Biochemist: The target is the ribonuclease P protein component from Coprothermobacter: MRRSLRLQGKKNFSRVYKEGSVVRSDYVVVYFLPASEQRVAVVVSKRFGNAVRRNRIRRLLLEAWQENHDHLPSGYYIILPRSSLLSVEENVWRSKVKELFHEWQWASGKNSPHCSAVL

The starting nanobody, numbered sequentially along its chain, is: EVQLVESGGGLVQPGGSLRLSCAASGFTVSDYAIAWFRQAPGKEREGVSGIKISDNIEYYADSVKGRFTISSDNAKNTVYLQMNSLRPEDTAVYYCARGGERGRFYFSEEGMAYWGKGTLVTVSS

Computed backbone of the complex, before any changes:
């Protein structure tokens, strides 16, 4: 993941949590706040295992997002795995998360900031 | 014929709760994106919440997250919007809408192919 795409700063995280919309799916929750930049962060709590496991989950979630980022709306994304992710094989949740971002549609034209396509 | 019929609107005090229903006919709700929109007097219609049942995906706008919950009853072909901790700013006509393509979700108004007639929710003391 290129560093230029990483969401940074406690203030930015707080803004996204407070002001962003939310998508809940089987294996992740995604907060999204429209902005002119496109930035991403993955937050993996200690319940998901040791540092090696958490870093692997973080890397794979970032990869799923990055494969689709050219078609995603501009703004700040925070991706959080759900506990259900631990109950399935890695390939299963990876495939589903990639599908989520692939189906995420662009907003265009007459749409207001509130009409960003988030499923 | 595709139809969406909203119900459950009414007058409620601030802090109260309502559950809206969207009864669908002419299609299976689990096959399409279903979303709730609302329009307050003098304002543009805005997205509130959406669901893609087959993928277990739920969407919530920032103004309603943590207060509203979208759900479904597939046997009744019905989608619900549970609205808690209601505020005067939630006063609006609420519309149920279906996306145009099977398996895809659109949040934008332009992505919706079918609309209900709406149900009025008034939140005032």
């Amino acid at each position: 993941m290129r560093r230029s795409l990483r969401l940074q700063g406690k203030k930015n995280f707080s803004r996204v949590y407070k002001e962003g919309s939310v998508v809940r799916s089987d294996y992740v929750v995604v907060y999204f706040l429209p902005a002119s930049e496109q930035r991403v962060a993955v937050v993996v709590s200690k319940r998901f295992g040791n540092a090696v496991r958490r870093n692997r989950i973080r890397r794979l979630l970032l990869e799923a997002w990055q494969e689709n980022h050219d078609h995603l709306p501009s703004g700040y994304y925070i991706i959080l795995p759900r506990s259900s992710l631990l109950s399935v094989e890695e390939n299963v949740w990876r495939s589903k998360v990639k599908e989520l971002f692939h189906e995420w549609q662009w907003a265009s034209g007459k749409n207001s900031p509130h009409c960003s396509a988030v499923l | 014929e595709v139809q969406l019929v909203e119900s459950g609107g009414g007058l409620v005090q601030p802090g109260g709760s309502l559950r809206l229903s969207c009864a669908a006919s002419g299609f299976t709700v689990s096959d399409y994106a279903i979303a709730w929109f609302r329009q307050a007097p003098g304002k543009e219609r805005e997205g509130v919440s959406g669901i893609k049942i087959s993928d277990n995906i739920e969407y919530y706008a920032d103004s309603v997250k943590g207060r509203f919950t979208i759900s479904s009853d597939n046997a009744k072909n019905t989608v619900y919007l549970q609205m808690n901790s209601l505020r005067p700013e939630d006063t609006a006509v609420y519309y149920c809408a279906r996306g145009g393509e099977r398996g895809r979700f659109y949040f934008s108004e332009e992505g919706m192919a079918y609309w209900g007639k709406g149900t009025l929710v008034t939140v005032s003391s």

Structural biologist: Every structure and outcome here is a model's prediction of the interface, not a laboratory measurement.

Biochemist: What does Lys52Asp do in the nanobody's CDR2?

Structural biologist: It scores far below the starting design, and the model cannot place it reliably. Lys52 has no steady target contact, so no lost bond explains this. Possibly a negative charge is unwelcome near the target's Glu103.

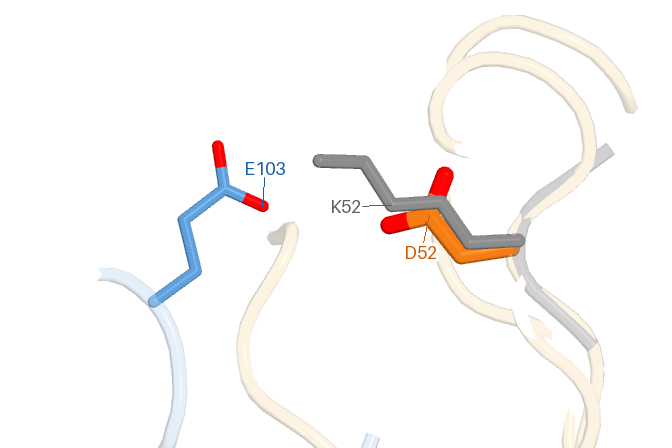
Lys52Asp overlaid on the starting pose near target Glu103, with the old side chain gray, the new one orange and target residues blue. Only one of the repeated predictions is pictured each time, with dashes for its possible hydrogen bonds; some don't hold up in repeat predictions, and the text doesn't count them.

Biochemist: And Lys52Arg + Asn56Tyr in CDR2, with Phe107Arg + Ser108Val in CDR3?

Structural biologist: The set is predicted to be very damaging, leaving no dependable binding mode. Of the four, only Asn56 has a steady contact, a hydrogen bond to target Asp26. Bulky tyrosine may not reproduce it, but blame cannot be assigned.

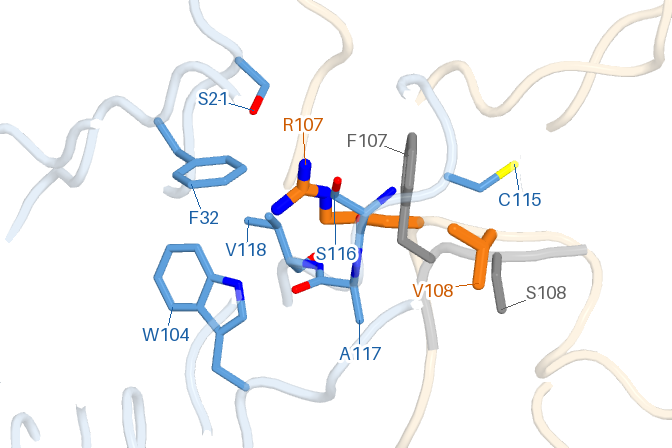
Phe107Arg and Ser108Val overlaid on the starting pose, with target Ser21, Trp104 and Cys115 to Val118.

Biochemist: What about Gly111Lys in CDR3?

Structural biologist: Predicted affinity increases greatly, and this becomes the working design. Neither residue holds a target contact, but the pose shifts and framework Lys65 comes to rest against target Tyr31. The effect looks indirect: replacing flexible glycine may restrict the loop, and the added charge may help.

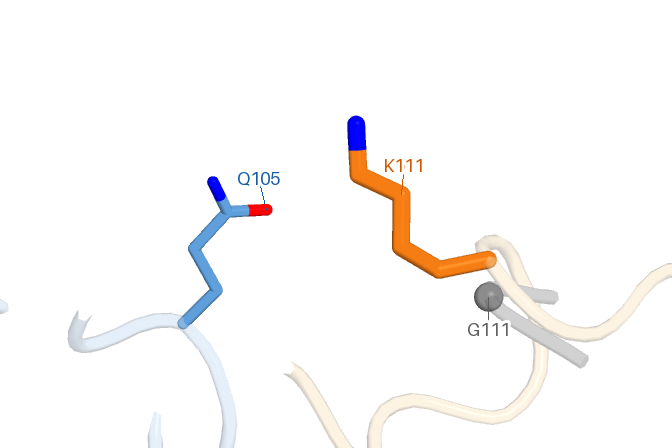
Gly111Lys with target Gln105.

Biochemist: How does Glu58Asp in CDR2 compare with that?

Structural biologist: It scores below the working design. The backbone hydrogen bond to target Arg24 survives, and the shorter aspartate adds a salt bridge and close contact with that arginine. The pose shifts, bringing binder Ile57, Tyr59 and Arg104 against target Ser25, Val23 and Glu103, respectively. These gains don't explain the decline; extra contacts need not mean a better design.

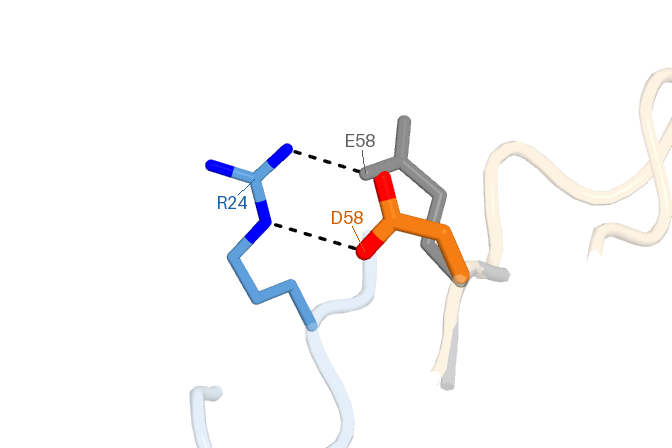
Glu58Asp with target Arg24.

Biochemist: Next is Ile57Thr + Tyr59Ile + Phe105Tyr + Phe107Asn, spanning both loops.

Structural biologist: The modelled interaction gets much weaker. In the working design, Ile57 lies against target Leu100, Tyr59 against Ser21, and Phe105 against Leu100, Glu103 and Trp104. Now Thr57 only grazes the surface, and the other three new residues gather at target Leu119. Binder Lys52 gains a salt bridge to target Glu103, but losing the hydrophobic cover on Leu100 may matter more.

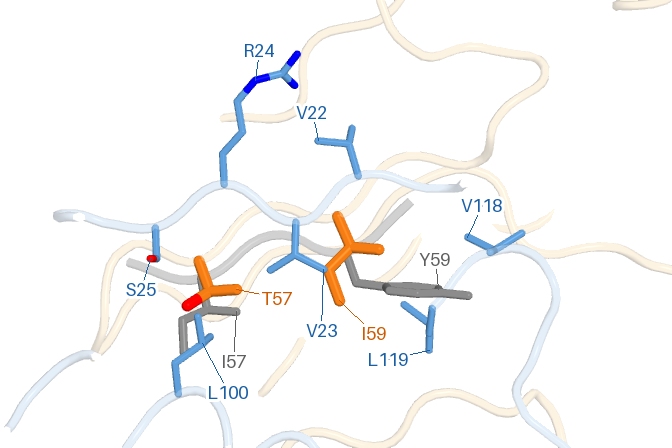
Tyr59Ile and Ile57Thr with target Val22 to Ser25, Leu100 and Leu119.

Biochemist: What happens with Ala35Gly in CDR1, plus Ile57Leu + Tyr59Lys + Ser108Gln?

Structural biologist: This is expected to be a far weaker binder, with an uncertain placement. Leucine keeps position 57 greasy but changes its shape, while lysine removes the ring beside target Ser21. Ala35 and Ser108 have no steady target contacts, though glycine could loosen the nanobody's fold.

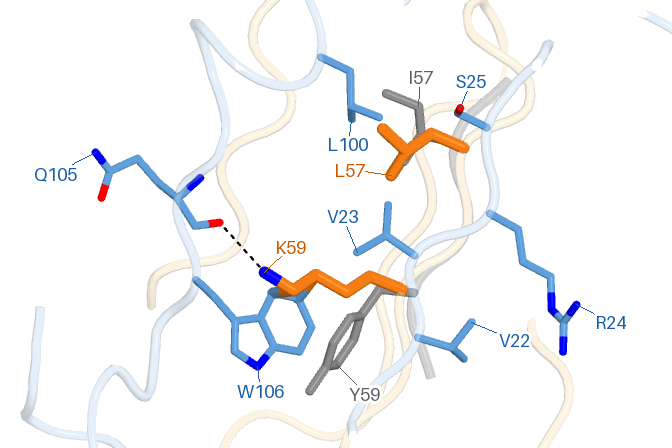
Tyr59Lys and Ile57Leu with target Val22 to Ser25, Leu100 and Trp106.

Biochemist: And Asn56Lys + Tyr59Glu + Phe105Asn + Tyr106Thr?

Structural biologist: Predicted affinity decreases sharply, and no convincing complex emerges. Three aromatic side chains give way to polar ones, including the ring at target Ser21 and the one at Leu100 and Trp104. That plausibly costs buried surface, although Asn56, the partner of target Asp26, changes too.

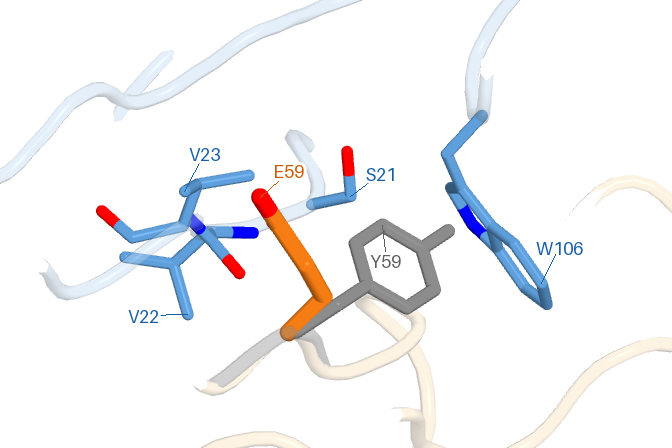
Tyr59Glu overlaid on the earlier pose, with target Ser21, Val22, Val23 and Trp106.

Biochemist: What of Tyr59Thr + Arg104Gln + Tyr106Ile + Phe107Tyr?

Structural biologist: It scores far below the working design, without a trustworthy docking. The three CDR3 residues make at most a glancing contact beforehand. Suspicion falls on the small threonine replacing the ring at target Ser21, but CDR3 could also change shape.

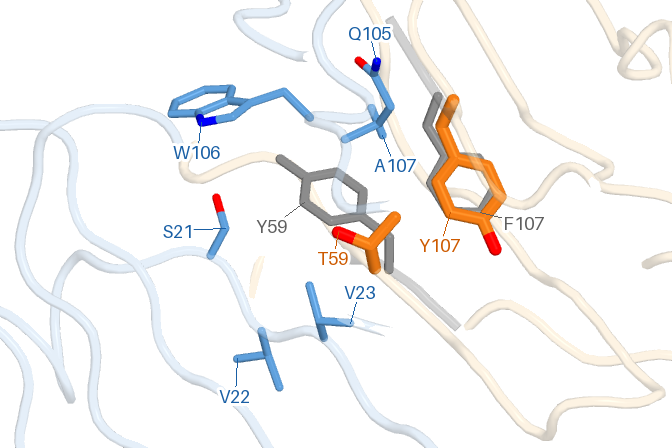
Tyr59Thr and Phe107Tyr with target Ser21 to Val23 and Gln105 to Ala107.

Biochemist: How does Tyr59Trp + Arg104Tyr + Tyr106Asp + Phe107Asp fare?

Structural biologist: These mutations are predicted to be severely damaging, and the pose is again unresolved. Tryptophan is aromatic but may be too large beside target Ser21. CDR3 also loses a positive charge and gains two negative ones, perhaps a poor match for target Glu103 nearby.

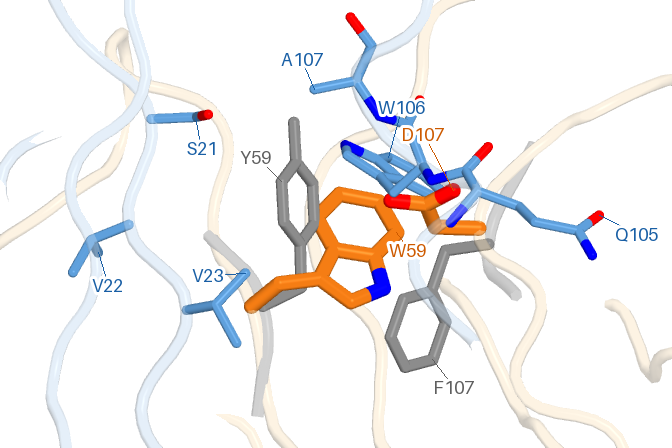
Tyr59Trp and Phe107Asp overlaid on the earlier pose, with target Ser21 to Val23 and Gln105 to Ala107.

Biochemist: Take Asp55Gly + Ile57Thr + Phe105Thr + Lys111Ser.

Structural biologist: The modelled interaction gets far weaker. Gly55, like the aspartate, just brushes target Asp26. In a shifted pose, Thr57 sits on target Ser25 instead of Leu100, and Thr105 trades the ring's packing for hydrogen bonds to target Glu103. Those bonds may not repay the lost hydrophobic contact. The helpful Lys111 is also gone, as is the contact between binder Lys65 and target Tyr31.

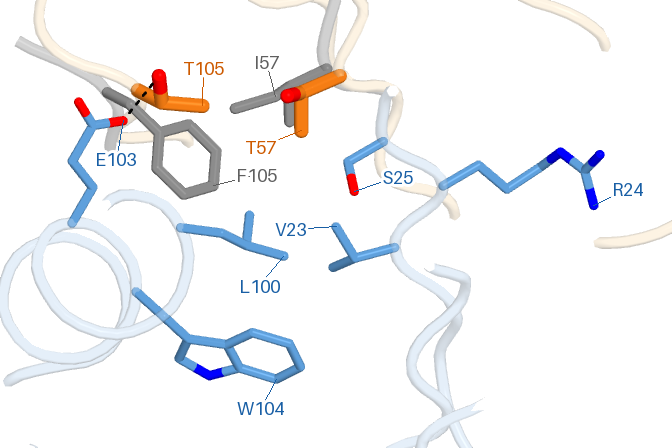
Phe105Thr and Ile57Thr with target Ser25, Leu100, Glu103 and Trp104.

Biochemist: What about Asn56Lys + Tyr59Phe + Phe105Met + Glu109Phe?

Structural biologist: The combination is predicted to be tolerated, scoring about level, and is not carried forward. Lys56 stays against target Asp26 without the hydrogen bond. Phe59 keeps target Ser21 and adds Cys115, Ala117 and Leu119; Met105 still covers target Leu100 and Glu103; Phe109 finds no steady partner. A similar ring at 59 and a hydrophobic chain at 105 seem sufficient, though gains and losses could cancel.

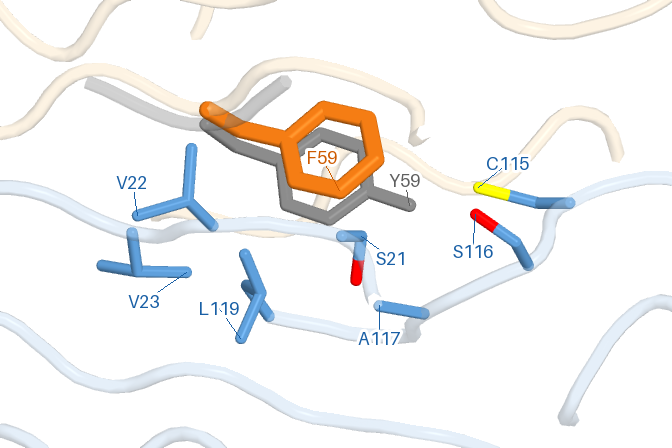
Tyr59Phe with target Ser21, Cys115, Ala117 and Leu119.

Biochemist: And Ala35Leu + Asn56Glu + Glu58Asp + Phe105Val?

Structural biologist: A much weaker binder is expected, with no reliable orientation. Glu56 would put like charges together at target Asp26, valine offers less surface to target Leu100, and Leu35 may crowd the fold. Glu58Asp is already unfavorable alone.

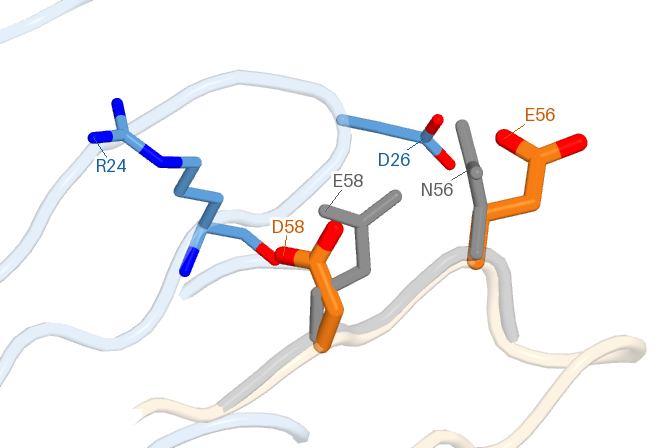
Asn56Glu and Glu58Asp overlaid on the earlier pose, with target Arg24 and Asp26.

Biochemist: What does Lys111Asp do by itself?

Structural biologist: Predicted affinity decreases. The pose shifts, and aspartate skims target His114, whereas lysine has no steady contact. Lysine thus outperforms both glycine and aspartate here, perhaps through charge or loop shape, but the contacts don't say which.

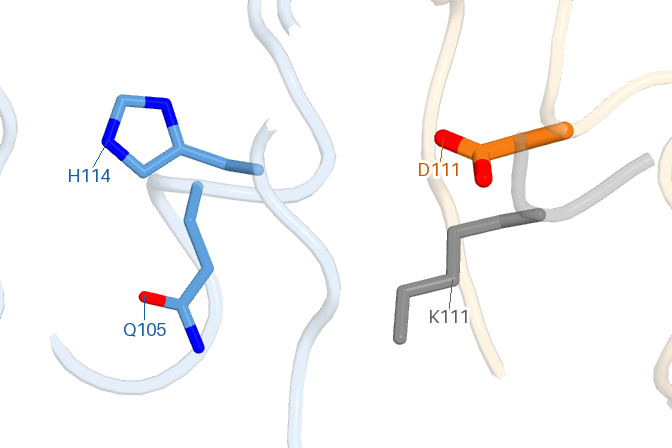
Lys111Asp with target Gln105 and His114.

Biochemist: Next is Asp55Asn + Arg104Lys + Phe107Thr + Glu109Gln.

Structural biologist: This is predicted to be advantageous and becomes the working design, retaining Lys111. The pose shifts: Asn55 hydrogen-bonds to target Glu99, and Lys52 forms a salt bridge with target Glu103. Thr107 lightly meets target Gln105 to Ala107, while Lys104 and Gln109 have no steady partners. Removing two negative charges plausibly suits this acidic helix, though no mutation can take sole credit. Phe105 loses its packing against target Leu100 and Glu103, so that packing seems dispensable here.

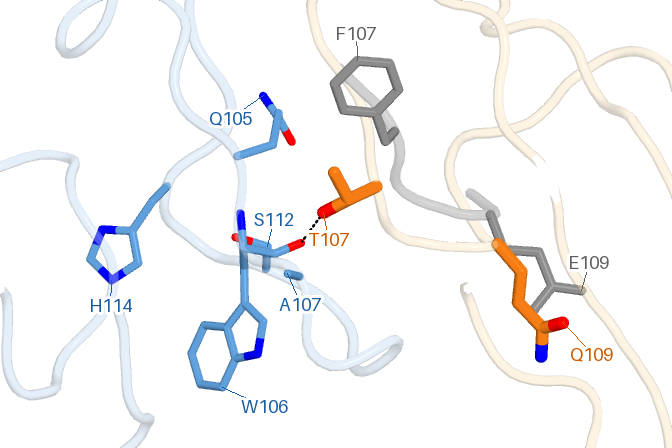
Phe107Thr and Glu109Gln with target Gln105 to Ala107, Ser112 and His114.

Biochemist: On that background, what does Thr107Ile do?

Structural biologist: Predicted affinity is essentially unchanged, so threonine stays. Isoleucine swaps those light touches for contact with target Val118, and binder Tyr106 settles against target Trp106. The added hydrophobic contact brings no evident benefit.

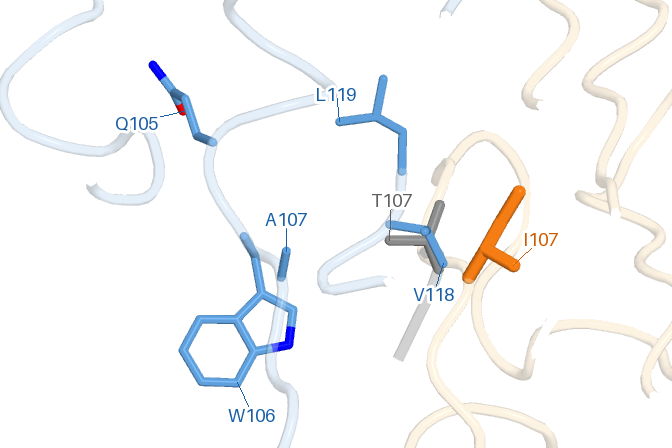
Thr107Ile with target Gln105 to Ala107, Val118 and Leu119.

Biochemist: And its neighbor, Tyr106Ser?

Structural biologist: It scores about the same and is not kept. Tyrosine leans on target Gln105, whereas serine only grazes target Ala107 in a shifted pose. The ring apparently contributes little.

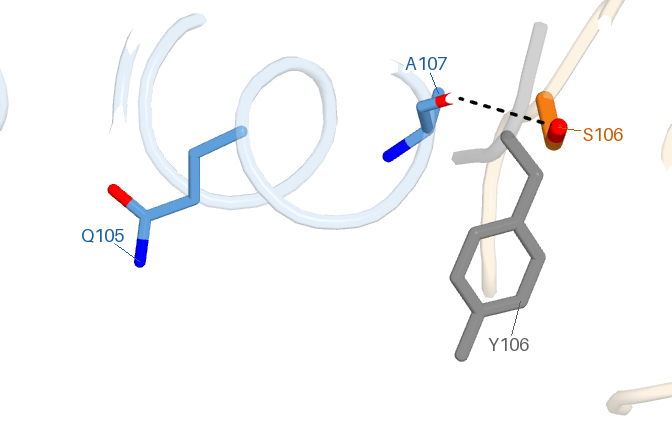
Tyr106Ser with target Gln105 and Ala107.

Biochemist: How about Asn55Ile + Asn56Gly + Gly103Leu + Phe105Tyr?

Structural biologist: The set scores far below the working design, and the model finds no secure fit. Neither new CDR2 residue has a side chain able to hydrogen-bond to target Glu99 or Asp26. Leucine may also crowd the spot where binder Gly103 approaches target Glu103. Phe105 has only faint contacts beforehand.

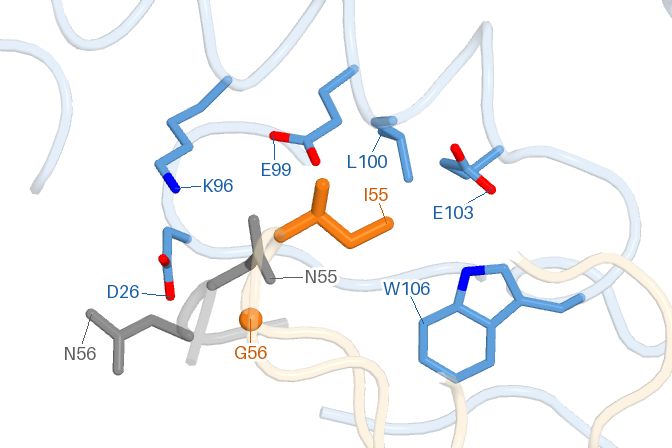
Asn55Ile and Asn56Gly with target Asp26, Glu99, Leu100 and Glu103.

Biochemist: What about Tyr59Ala + Phe105Asp + Tyr106Ile + Ser108Asn?

Structural biologist: The modelled interaction gets much weaker. The pose shifts, and Ala59 gives up target Ser21, scarcely reaching Val22 and Val23. Asp105 has no steady contact, Ile106 rests on target Trp106, and Asn108 brushes target Trp106 and Gly109. The missing ring at 59 and the new acid in CDR3 are both plausible causes.

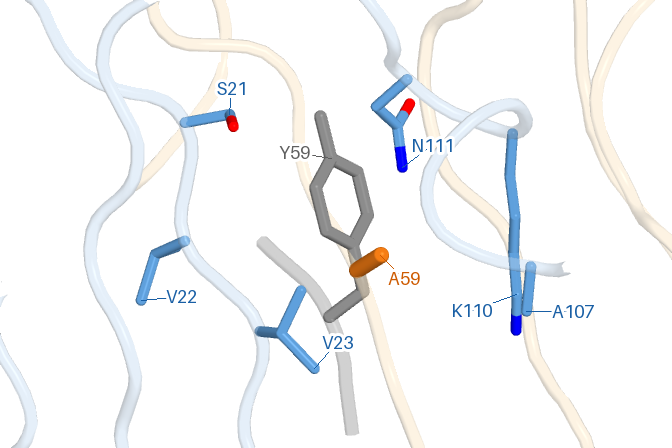
Tyr59Ala with target Ser21 to Val23, Ala107 and Asn111.

Biochemist: Which design comes out best overall?

Structural biologist: The one carrying Asp55Asn + Arg104Lys + Phe107Thr + Glu109Gln + Gly111Lys. It has a confidently predicted interface and scores far above the start. Its sequence is: EVQLVESGGGLVQPGGSLRLSCAASGFTVSDYAIAWFRQAPGKEREGVSGIKISNNIEYYADSVKGRFTISSDNAKNTVYLQMNSLRPEDTAVYYCARGGERGKFYTSQEKMAYWGKGTLVTVSS

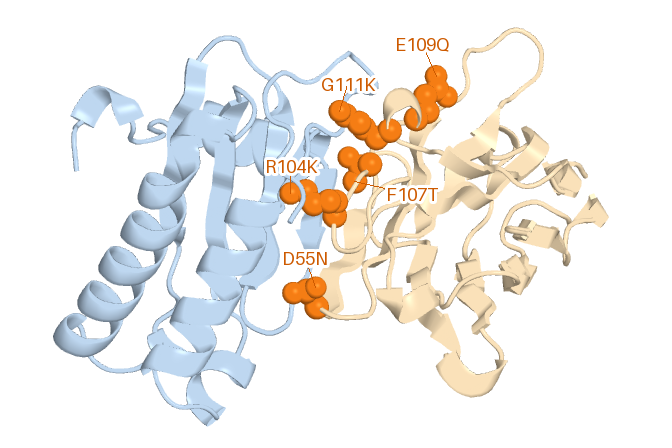
The final complex, with the target pale blue, the binder pale orange and side chains that differ from the start as orange spheres.

Biochemist: So what does this target want from a binder?

Structural biologist: The predictions favor an interface carried by CDR2 and the adjoining framework. Binder Glu58 and Tyr60 pair their backbones with target Arg24 and Val22, Asp62 lies against target Glu19, and Lys65 hydrogen-bonds to the backbone of target Tyr17, Lys18 and Gly20.

The target's acids are best met by positive or neutral polar side chains: Lys52 for Glu103, Asn55 for Glu99 and Asn56 for Asp26. The predictions also favor hydrophobic isoleucine at 57, against target Leu100, and tyrosine or phenylalanine at 59, against target Ser21, though neither position is varied alone. In CDR3, lysine is preferred at 111 despite lacking a steady contact, while 106 and 107 allow some variety.

The changes to avoid, by these predictions, are aspartate at 52, 58 or 111 and a return to glycine at 111. With less certainty, since the evidence comes from combined mutations, avoid new acids at 56 or in CDR3, and small or polar replacements for Ile57 and Tyr59.